User: The target is the hydrogenase expression protein HupH from Pseudomonadota: MVKLRIISPHYTEESTEVEDLKTYIRLFKKDGLDISHTAIETGPASIECELDQALATPGTIREVARAANEGIDVAVVACFGDPGVAASREVVRIPVLGPGQTSMYVASLLGHKFSVVTVVETVRPLIENLARQAAIIDKLASIRVINIPVMELGADVAVLNDALAREAAAAVREDHADAIVLGCTGFLGSAEAVTAKLASQDIRVPVIDPLPATIAIARALSELGLTHGPHAYRCDPDKPTRGYDTLIDTLRR

The starting nanobody is: QVQLQESGGGLVQAGGSLRLSCAASGSNFRILFAGWYRQAPGKEREQVAGIMSSGITEYADSVKGRFTISRDNDTVYLQMNSLKPEDTAVYYCAALVFNLESWPWYSFYWGQGTQVTVSS

This is the structural model for those sequences.
């Protein structure tokens, strides 16, 4: 039994993304995987820019630390920007994964080049920087946007899936992508519909839903007894910090 | 190899109901996405409804609230209520299927179609 914690790095718990996530969790409980979910208490409503990413990070680190303190085996941060993932690895010994890095590595196993389809233009720099940090930028064919803000994704699933498929098709035809990454965890559950819409146009490429892909990899790391290397992922536990008492108290437990 | 067979079409008066079924047959396959599509005379084929392996569904605006897609193992259904003459079309089942015993492993299959006629 692998205990996996999904952490939403935004405070909006009544969004369609969270409801889809709860449904997804119910589907996976049967497979010897115990999935739990929490959201940060303080931070942005959604992550669509660098400022949102920064504001989400302290709360995300705290929730990862709490997960480790509670005996969770592996943590997944539910945002394609991977906020707080690298920092969290410095303060816990369990695997900590984000869907941005993980899904792009999965795409790189499947295609020569991949494209990311995401929400709005302000997310583009976040994805580019993530790809550079992961040393995968050379396999990124393009980043395309559907121009639907994160908090509006749940309004009409058919409109969302049509927009995703349109941009995915363009990525294959115009940008030469061999694989598509759905670059927002708010697209959870859309990969099959997008794949089908592409297939109806005679386009056959993998379409990666980043959160399911990340959960599968996280489970595998835990089952193999693997975690992050301790030489790069560490921090001085005694360095004075001002203004983050709740976080620091959580880290010292 | 996977085959899709539709049934349940026919003639119905406006306001009535029909239930379409789509049976998938073959060996060692899994349906990932299934959908119902329709094509009226002189018009382009359009997706009416879709259902993912997760159970999440999607519908065209023209049928929301009247049609319900569902699935049970290898059978996909379309419950059509409050039918209108504008719903008259040939209805096709289609599915994205995974099957390791065939190449390509992921294939999109179409059924033969079933006629639905809604009289005024």
């Amino acid at each position: 039994m692998v205990k996996l914690r999904i952490i939403s790095p935004h405070y909006t718990e009544e969004s369609t993304e969270v409801e889809d996530l709860k449904t997804y969790i119910r589907l996976f409980k049967k497979d010897g995987l115990d999935i739990s979910h929490t959201a940060i208490e303080t931070g942005p409503a959604s992550i669509e820019c660098e400022l949102d990413q920064a504001l989400a990070t302290p709360g995300t680190i705290r929730e990862v630390a709490r997960a480790a303190n509670e005996g969770i085996d592996v943590a997944v941060v539910a945002c394609f920007g991977d906020p707080g993932v690298a920092a969290s690895r410095e303060v816990v010994r369990i695997p900590v994964l984000g869907p941005g890095q993980t899904s792009m590595y999965v795409a790189s196993l499947l295609g020569h080049k991949f494209s990311v389809v995401t929400v709005v233009e302000t997310v583009r720099p976040l994805i580019e920087n993530l790809a550079r940090q992961a040393a995968i930028i050379d396999k990124l064919a393009s980043i395309r946007v559907i121009n639907i803000p994160v908090m509006e994704l749940g309004a009409d699933v058919a409109v969302l899936n049509d927009a995703l498929a349109r941009e995915a098709a363009a990525a294959v035809r115009e940008d030469h992508a061999d694989a598509i990454v759905l670059g927002c965890t708010g697209f959870l559950g859309s990969a099959e519909a997008v794949t089908a819409k592409l297939a109806s146009q005679d386009i056959r490429v993998p379409v990666i839903d980043p959160l399911p892909a990340t959960i599968a990899i996280a489970r595998a790391l835990s089952e193999l007894g693997l975690t992050h290397g301790p030489h790069a992922y560490r921090c001085d536990p005694d360095k004075p910090t001002r203004g983050y008492d709740t976080l620091i108290d959580t880290l010292r437990r | 190899q996977v085959q899709l067979q539709e049934s349940g079409g026919g003639l119905v008066q406006a306001g009535g109901s029909l239930r379409l079924s789509c049976a998938a047959s073959g060996s060692n396959f899994r349906i990932l996405f299934a959908g119902w599509y329709r094509q009226a005379p002189g018009k382009e084929r359009e997706q009416v409804a879709g259902i993912m392996s997760s159970g999440i569904t999607e519908y065209a605006d023209s049928v929301k609230g009247r049609f319900t897609i569902s699935r049970d193992n290898d059978t996909v259904y379309l419950q059509m209520n409050s039918l209108k003459p504008e719903d008259t079309a040939v209805y096709y089942c289609a599915a994205l299927v995974f099957n390791l015993e065939s190449w390509p492993w992921y294939s999109f299959y179409w059924g033969q179609g079933t006629q639905v006629t809604v009289s005024s």

Reply: All structures and effects on binding described here come from computation, not from measurement.

User: What does F108D do in the nanobody, numbering sequentially along each chain?

Reply: It is expected to reduce affinity sharply. Phe108 in CDR3 rests against Ala196, Ala199 and Ser200 on a target helix, while the aspartate candidate has no reliable docked structure. A short, charged side chain probably suits this largely nonpolar patch poorly.

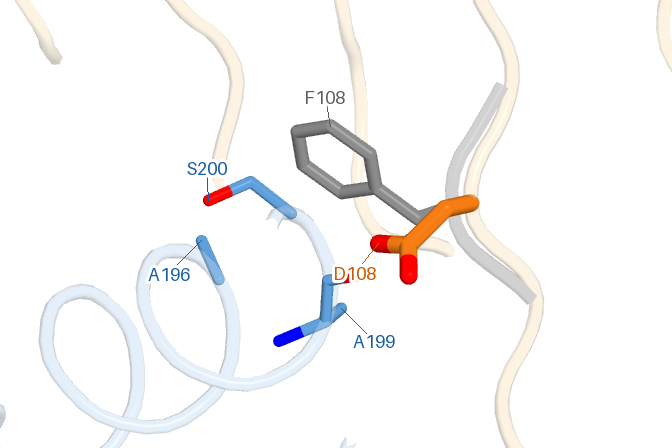
F108D laid onto the earlier pose near target Ala196, Ala199 and Ser200, with the old side chain gray, the new one orange and target residues blue. Here and below, any dashes link polar atoms that lie close in one sampled model; a bond that most other predictions lack is treated as absent in the text.

User: And F108I?

Reply: The predicted effect is negative, and the placement is again uncertain. Isoleucine is hydrophobic, but may not cover those three residues as a flat ring does.

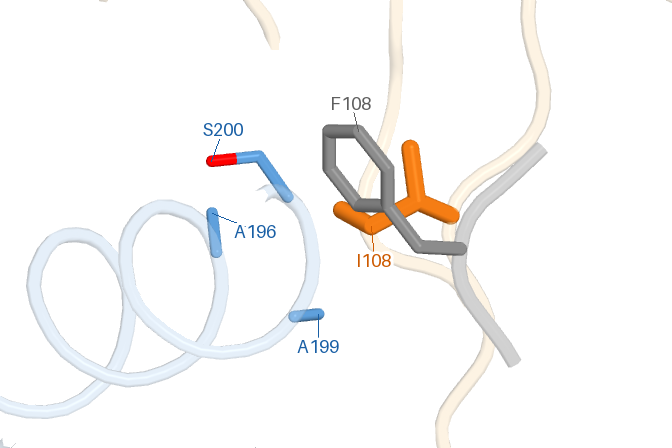
F108I beside target Ala196, Ala199 and Ser200.

User: How does S53M fare?

Reply: It underperforms in silico. Ser53 in CDR2 hydrogen-bonds to target Glu192 through both backbone and side chain. Methionine lacks the hydroxyl and adds bulk, which may explain why no convincing complex emerges.

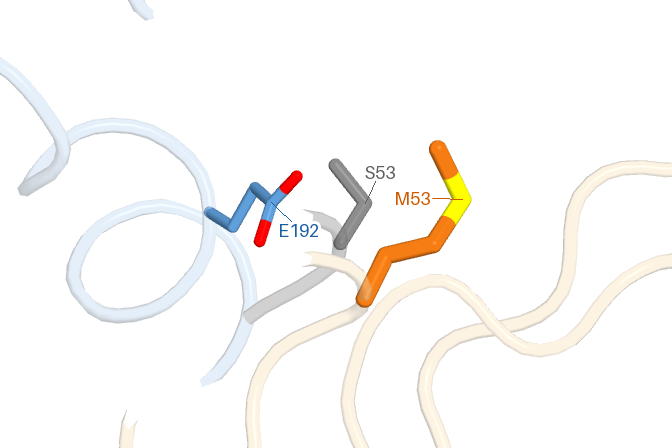
S53M with target Glu192.

User: What about M52L?

Reply: This mutation is predicted to destabilize the complex considerably. Met52 in CDR2 lies against target Ala193, and leucine leaves the binding mode unresolved. Its branched shape may fit less well than a flexible methionine, though that single contact hardly explains so large a drop.

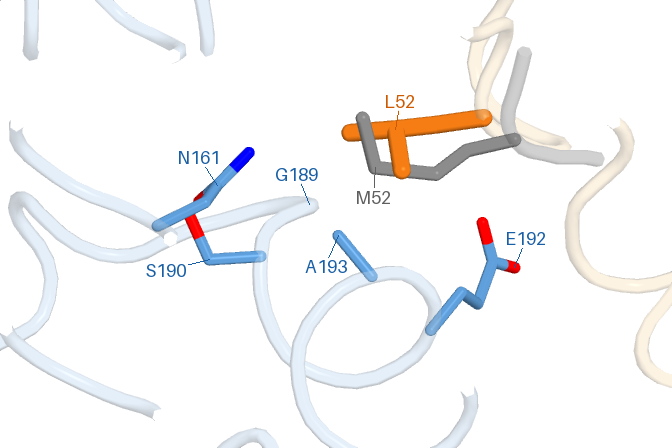
M52L among target Asn161, Gly189, Ser190, Glu192 and Ala193.

User: What happens with S53N?

Reply: The predicted effect is strongly negative, with no dependable pose. Asparagine can form hydrogen bonds, so polarity alone seems insufficient. Taken with the methionine result, this suggests that the spot beside target Glu192 needs serine's small size and hydroxyl geometry.

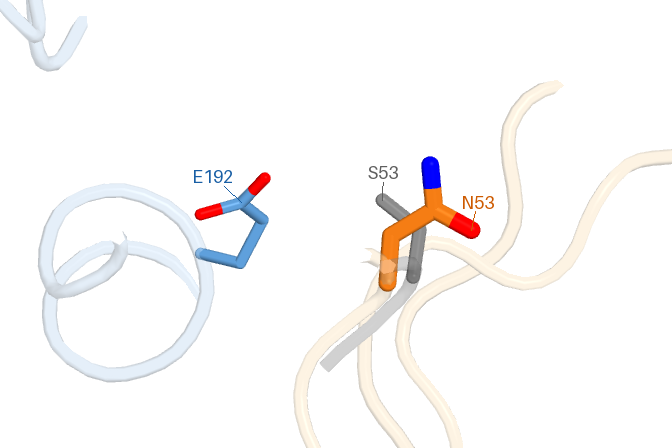
S53N next to target Glu192.

User: And P104G?

Reply: It underperforms by a wide margin in silico. Pro104 in CDR3 leans on Arg204 in a target loop, whereas the glycine candidate cannot be placed with confidence. Glycine removes the ring and frees the backbone, so CDR3 may lose its shape.

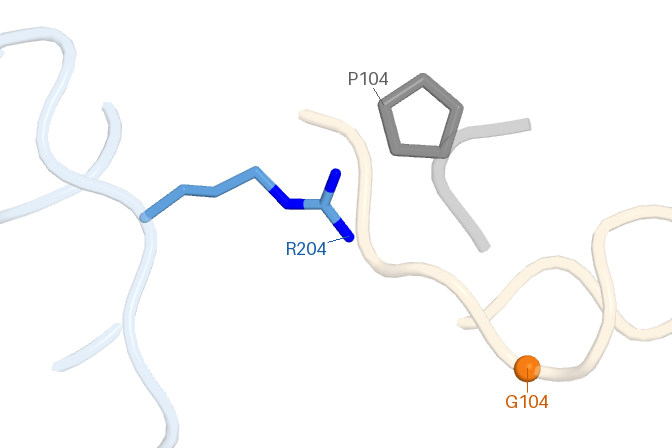
P104G laid onto the earlier pose, with target Arg204.

User: What comes of S102P?

Reply: It is expected to enhance affinity, and this candidate becomes the working design. Neither serine nor proline at this CDR3 position touches the target consistently, so contacts do not explain the gain. Proline might stiffen the loop in a useful conformation.

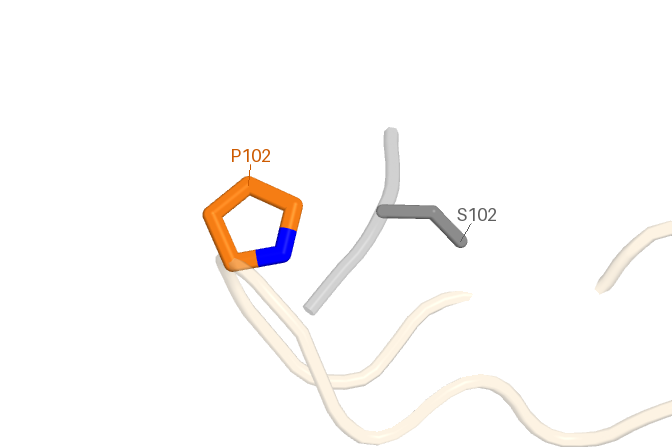
S102P with the old binder laid onto the new pose, and no target residue close enough to draw.

User: How about Y106Q?

Reply: The predicted effect is positive, so Gln106 joins Pro102 in the working design. Tyr106 in CDR3 has a backbone hydrogen bond to target Arg204 in the starting design, but no persistent contact once Pro102 is present. Glutamine only grazes target Thr195, too little to account clearly for the improvement.

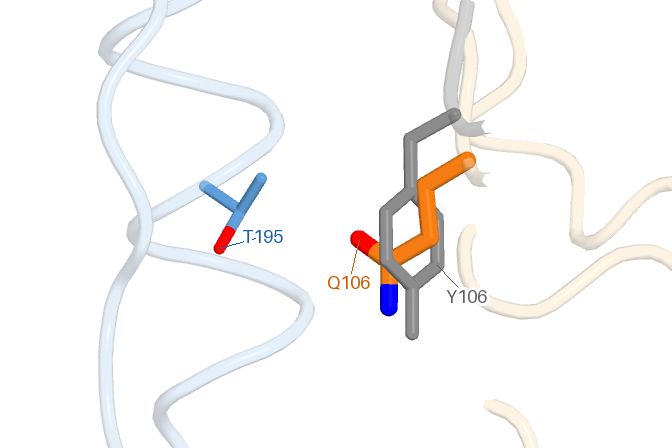
Y106Q near target Thr195.

User: What does E58L do?

Reply: It is expected to reduce affinity greatly. Glu58 in CDR2 packs against target Ala158, hydrogen-bonds to Asn161 and forms a salt bridge with Lys197, linking two helical segments. Leucine can supply neither polar interaction, a likely reason its complex is poorly defined.

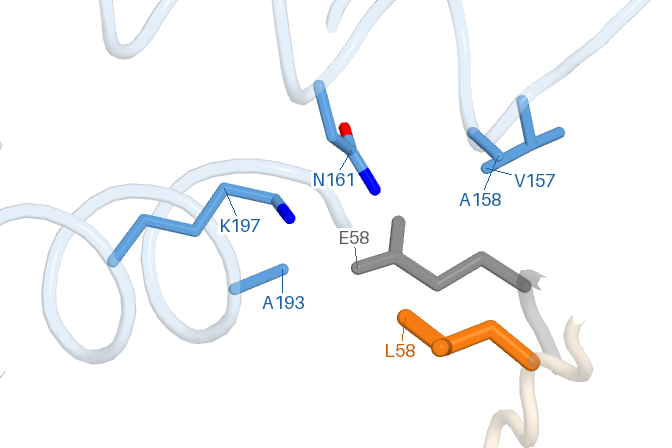
E58L among target Val157, Ala158, Asn161, Ala193 and Lys197.

User: And F108Y?

Reply: It underperforms the working design in silico. Tyrosine covers target Ala196, Ala199 and Ser200 just as phenylalanine does, so the contacts give no clear cause. The added hydroxyl may be awkward to accommodate there.

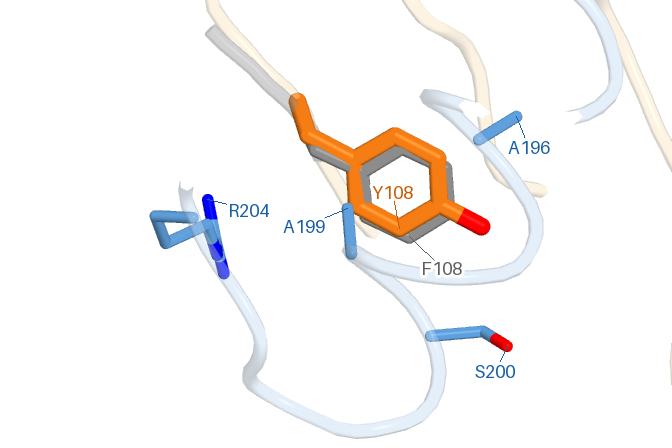
F108Y with target Ala196, Ala199, Ser200 and Arg204.

User: What is the effect of L32G?

Reply: It is predicted to destabilize the complex severely. Leu32 in CDR1 presses against target Glu192, which glycine scarcely reaches. The nanobody's Phe33 gains a backbone hydrogen bond to Glu192, but its framework Tyr37 loses contact with target Ser200. Leucine's bulk probably helps seat the binder along the helix.

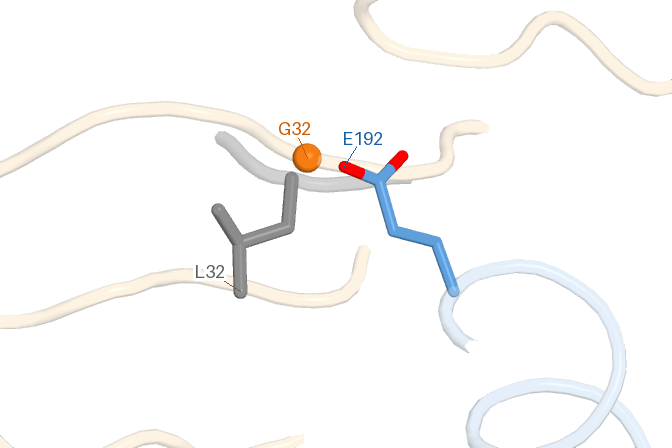
L32G beside target Glu192.

User: How does L96V compare?

Reply: The predicted effect is negative. Leu96 in CDR3 contacts target Glu192 and Thr195, while valine keeps Thr195 and trades Glu192 for Ala196. The longer reach of leucine apparently fills this space better.

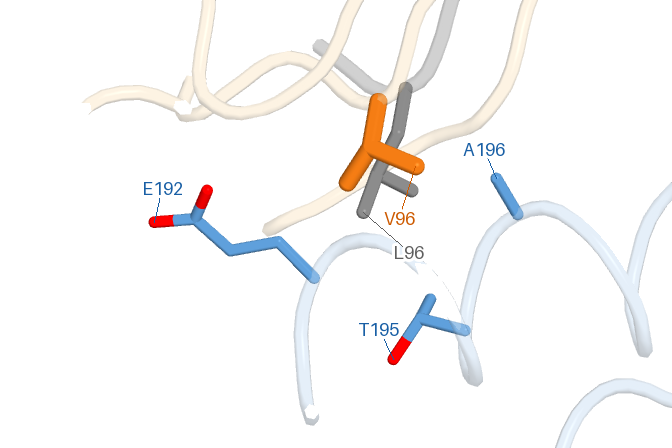
L96V with target Glu192, Thr195 and Ala196.

User: What about F108I on the current working design?

Reply: Here it is expected to reduce affinity steeply. Isoleucine retains target Ala196 and Ala199 but misses Ser200, as do the nanobody's framework residues Tyr37 and Trp110 in this candidate. A new contact between its Glu58 and target Val157 does not compensate. The phenyl ring seems to support a whole aromatic cluster around Ser200.

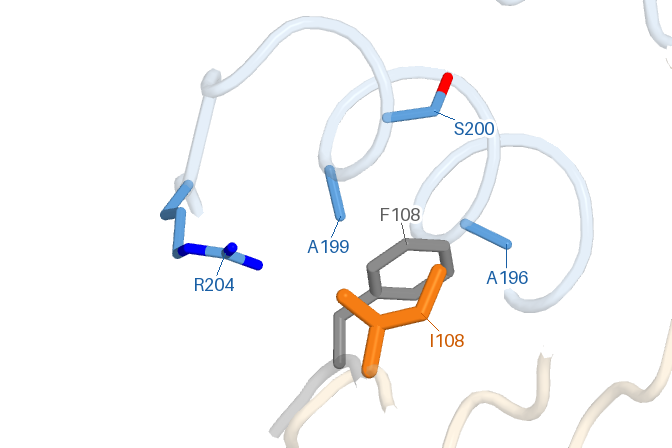
F108I near target Ala196, Ala199, Ser200 and Arg204.

User: And F33Y?

Reply: It is predicted to stabilize the complex and is carried into the working design. Tyr33 in CDR1 sits on target Glu192, Ala193 and Ala196, like the phenylalanine it replaces, while the nanobody's Met52 loses contact with Ala193. The hydroxyl may suit the polar surroundings, but no new hydrogen bond to the target appears, so the cause remains unclear.

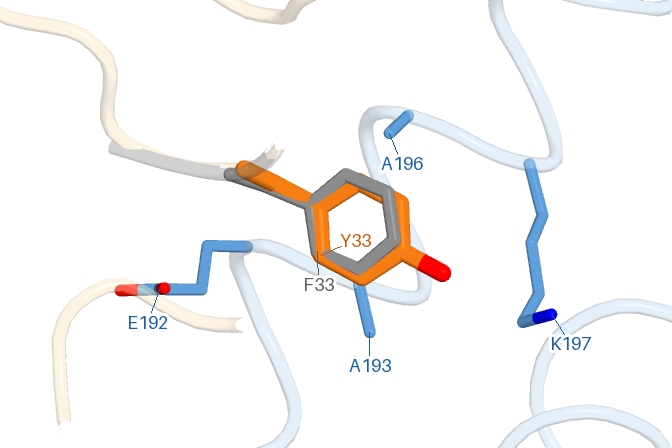
F33Y among target Glu192, Ala193, Ala196 and Lys197.

User: Which design is best overall?

Reply: The one combining S102P, Y106Q and F33Y. It far outperforms the starting nanobody in silico and has a confidently predicted interface.

Its sequence is: QVQLQESGGGLVQAGGSLRLSCAASGSNFRILYAGWYRQAPGKEREQVAGIMSSGITEYADSVKGRFTISRDNDTVYLQMNSLKPEDTAVYYCAALVFNLEPWPWQSFYWGQGTQVTVSS

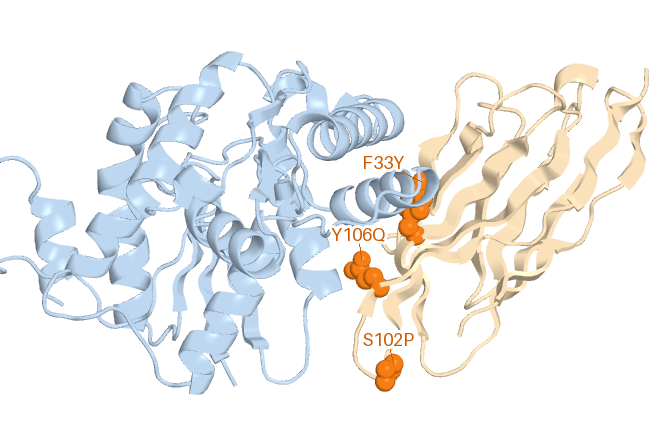
The final complex, with the target pale blue, the binder pale orange and the side chains that differ from the start as orange spheres.

User: What does this target want from a binder?

Reply: The predictions favor hydrophobic and aromatic cover along the target helix from Glu192 to Ser200. On the binder, that means leucines at 32 and 96 against Glu192, tyrosine at 33 over Ala193 and Ala196, and phenylalanine at 108 over Ala196, Ala199 and Ser200, accompanied by Tyr37 and Trp110.

They also favor precise polar partners: the binder's small Ser53 for target Glu192, and its acidic Glu58 for Asn161 and Lys197. The binder's Gln47 hydrogen-bonds to target Lys197, Lys64 pairs with Asp156, and Ile56 meets Val157, although no mutation tests these three. Prolines at 102 and 104, glutamine at 106 and methionine at 52 are preferred without steady target contacts in the final model, perhaps because they shape the loops.

The changes to avoid, by these predictions, are shrinking Leu32 or Leu96, enlarging Ser53, removing the charge of Glu58, and placing leucine at 52 or glycine at 104. At 108, charged, branched and even hydroxyl-bearing aromatic replacements all fall short of phenylalanine.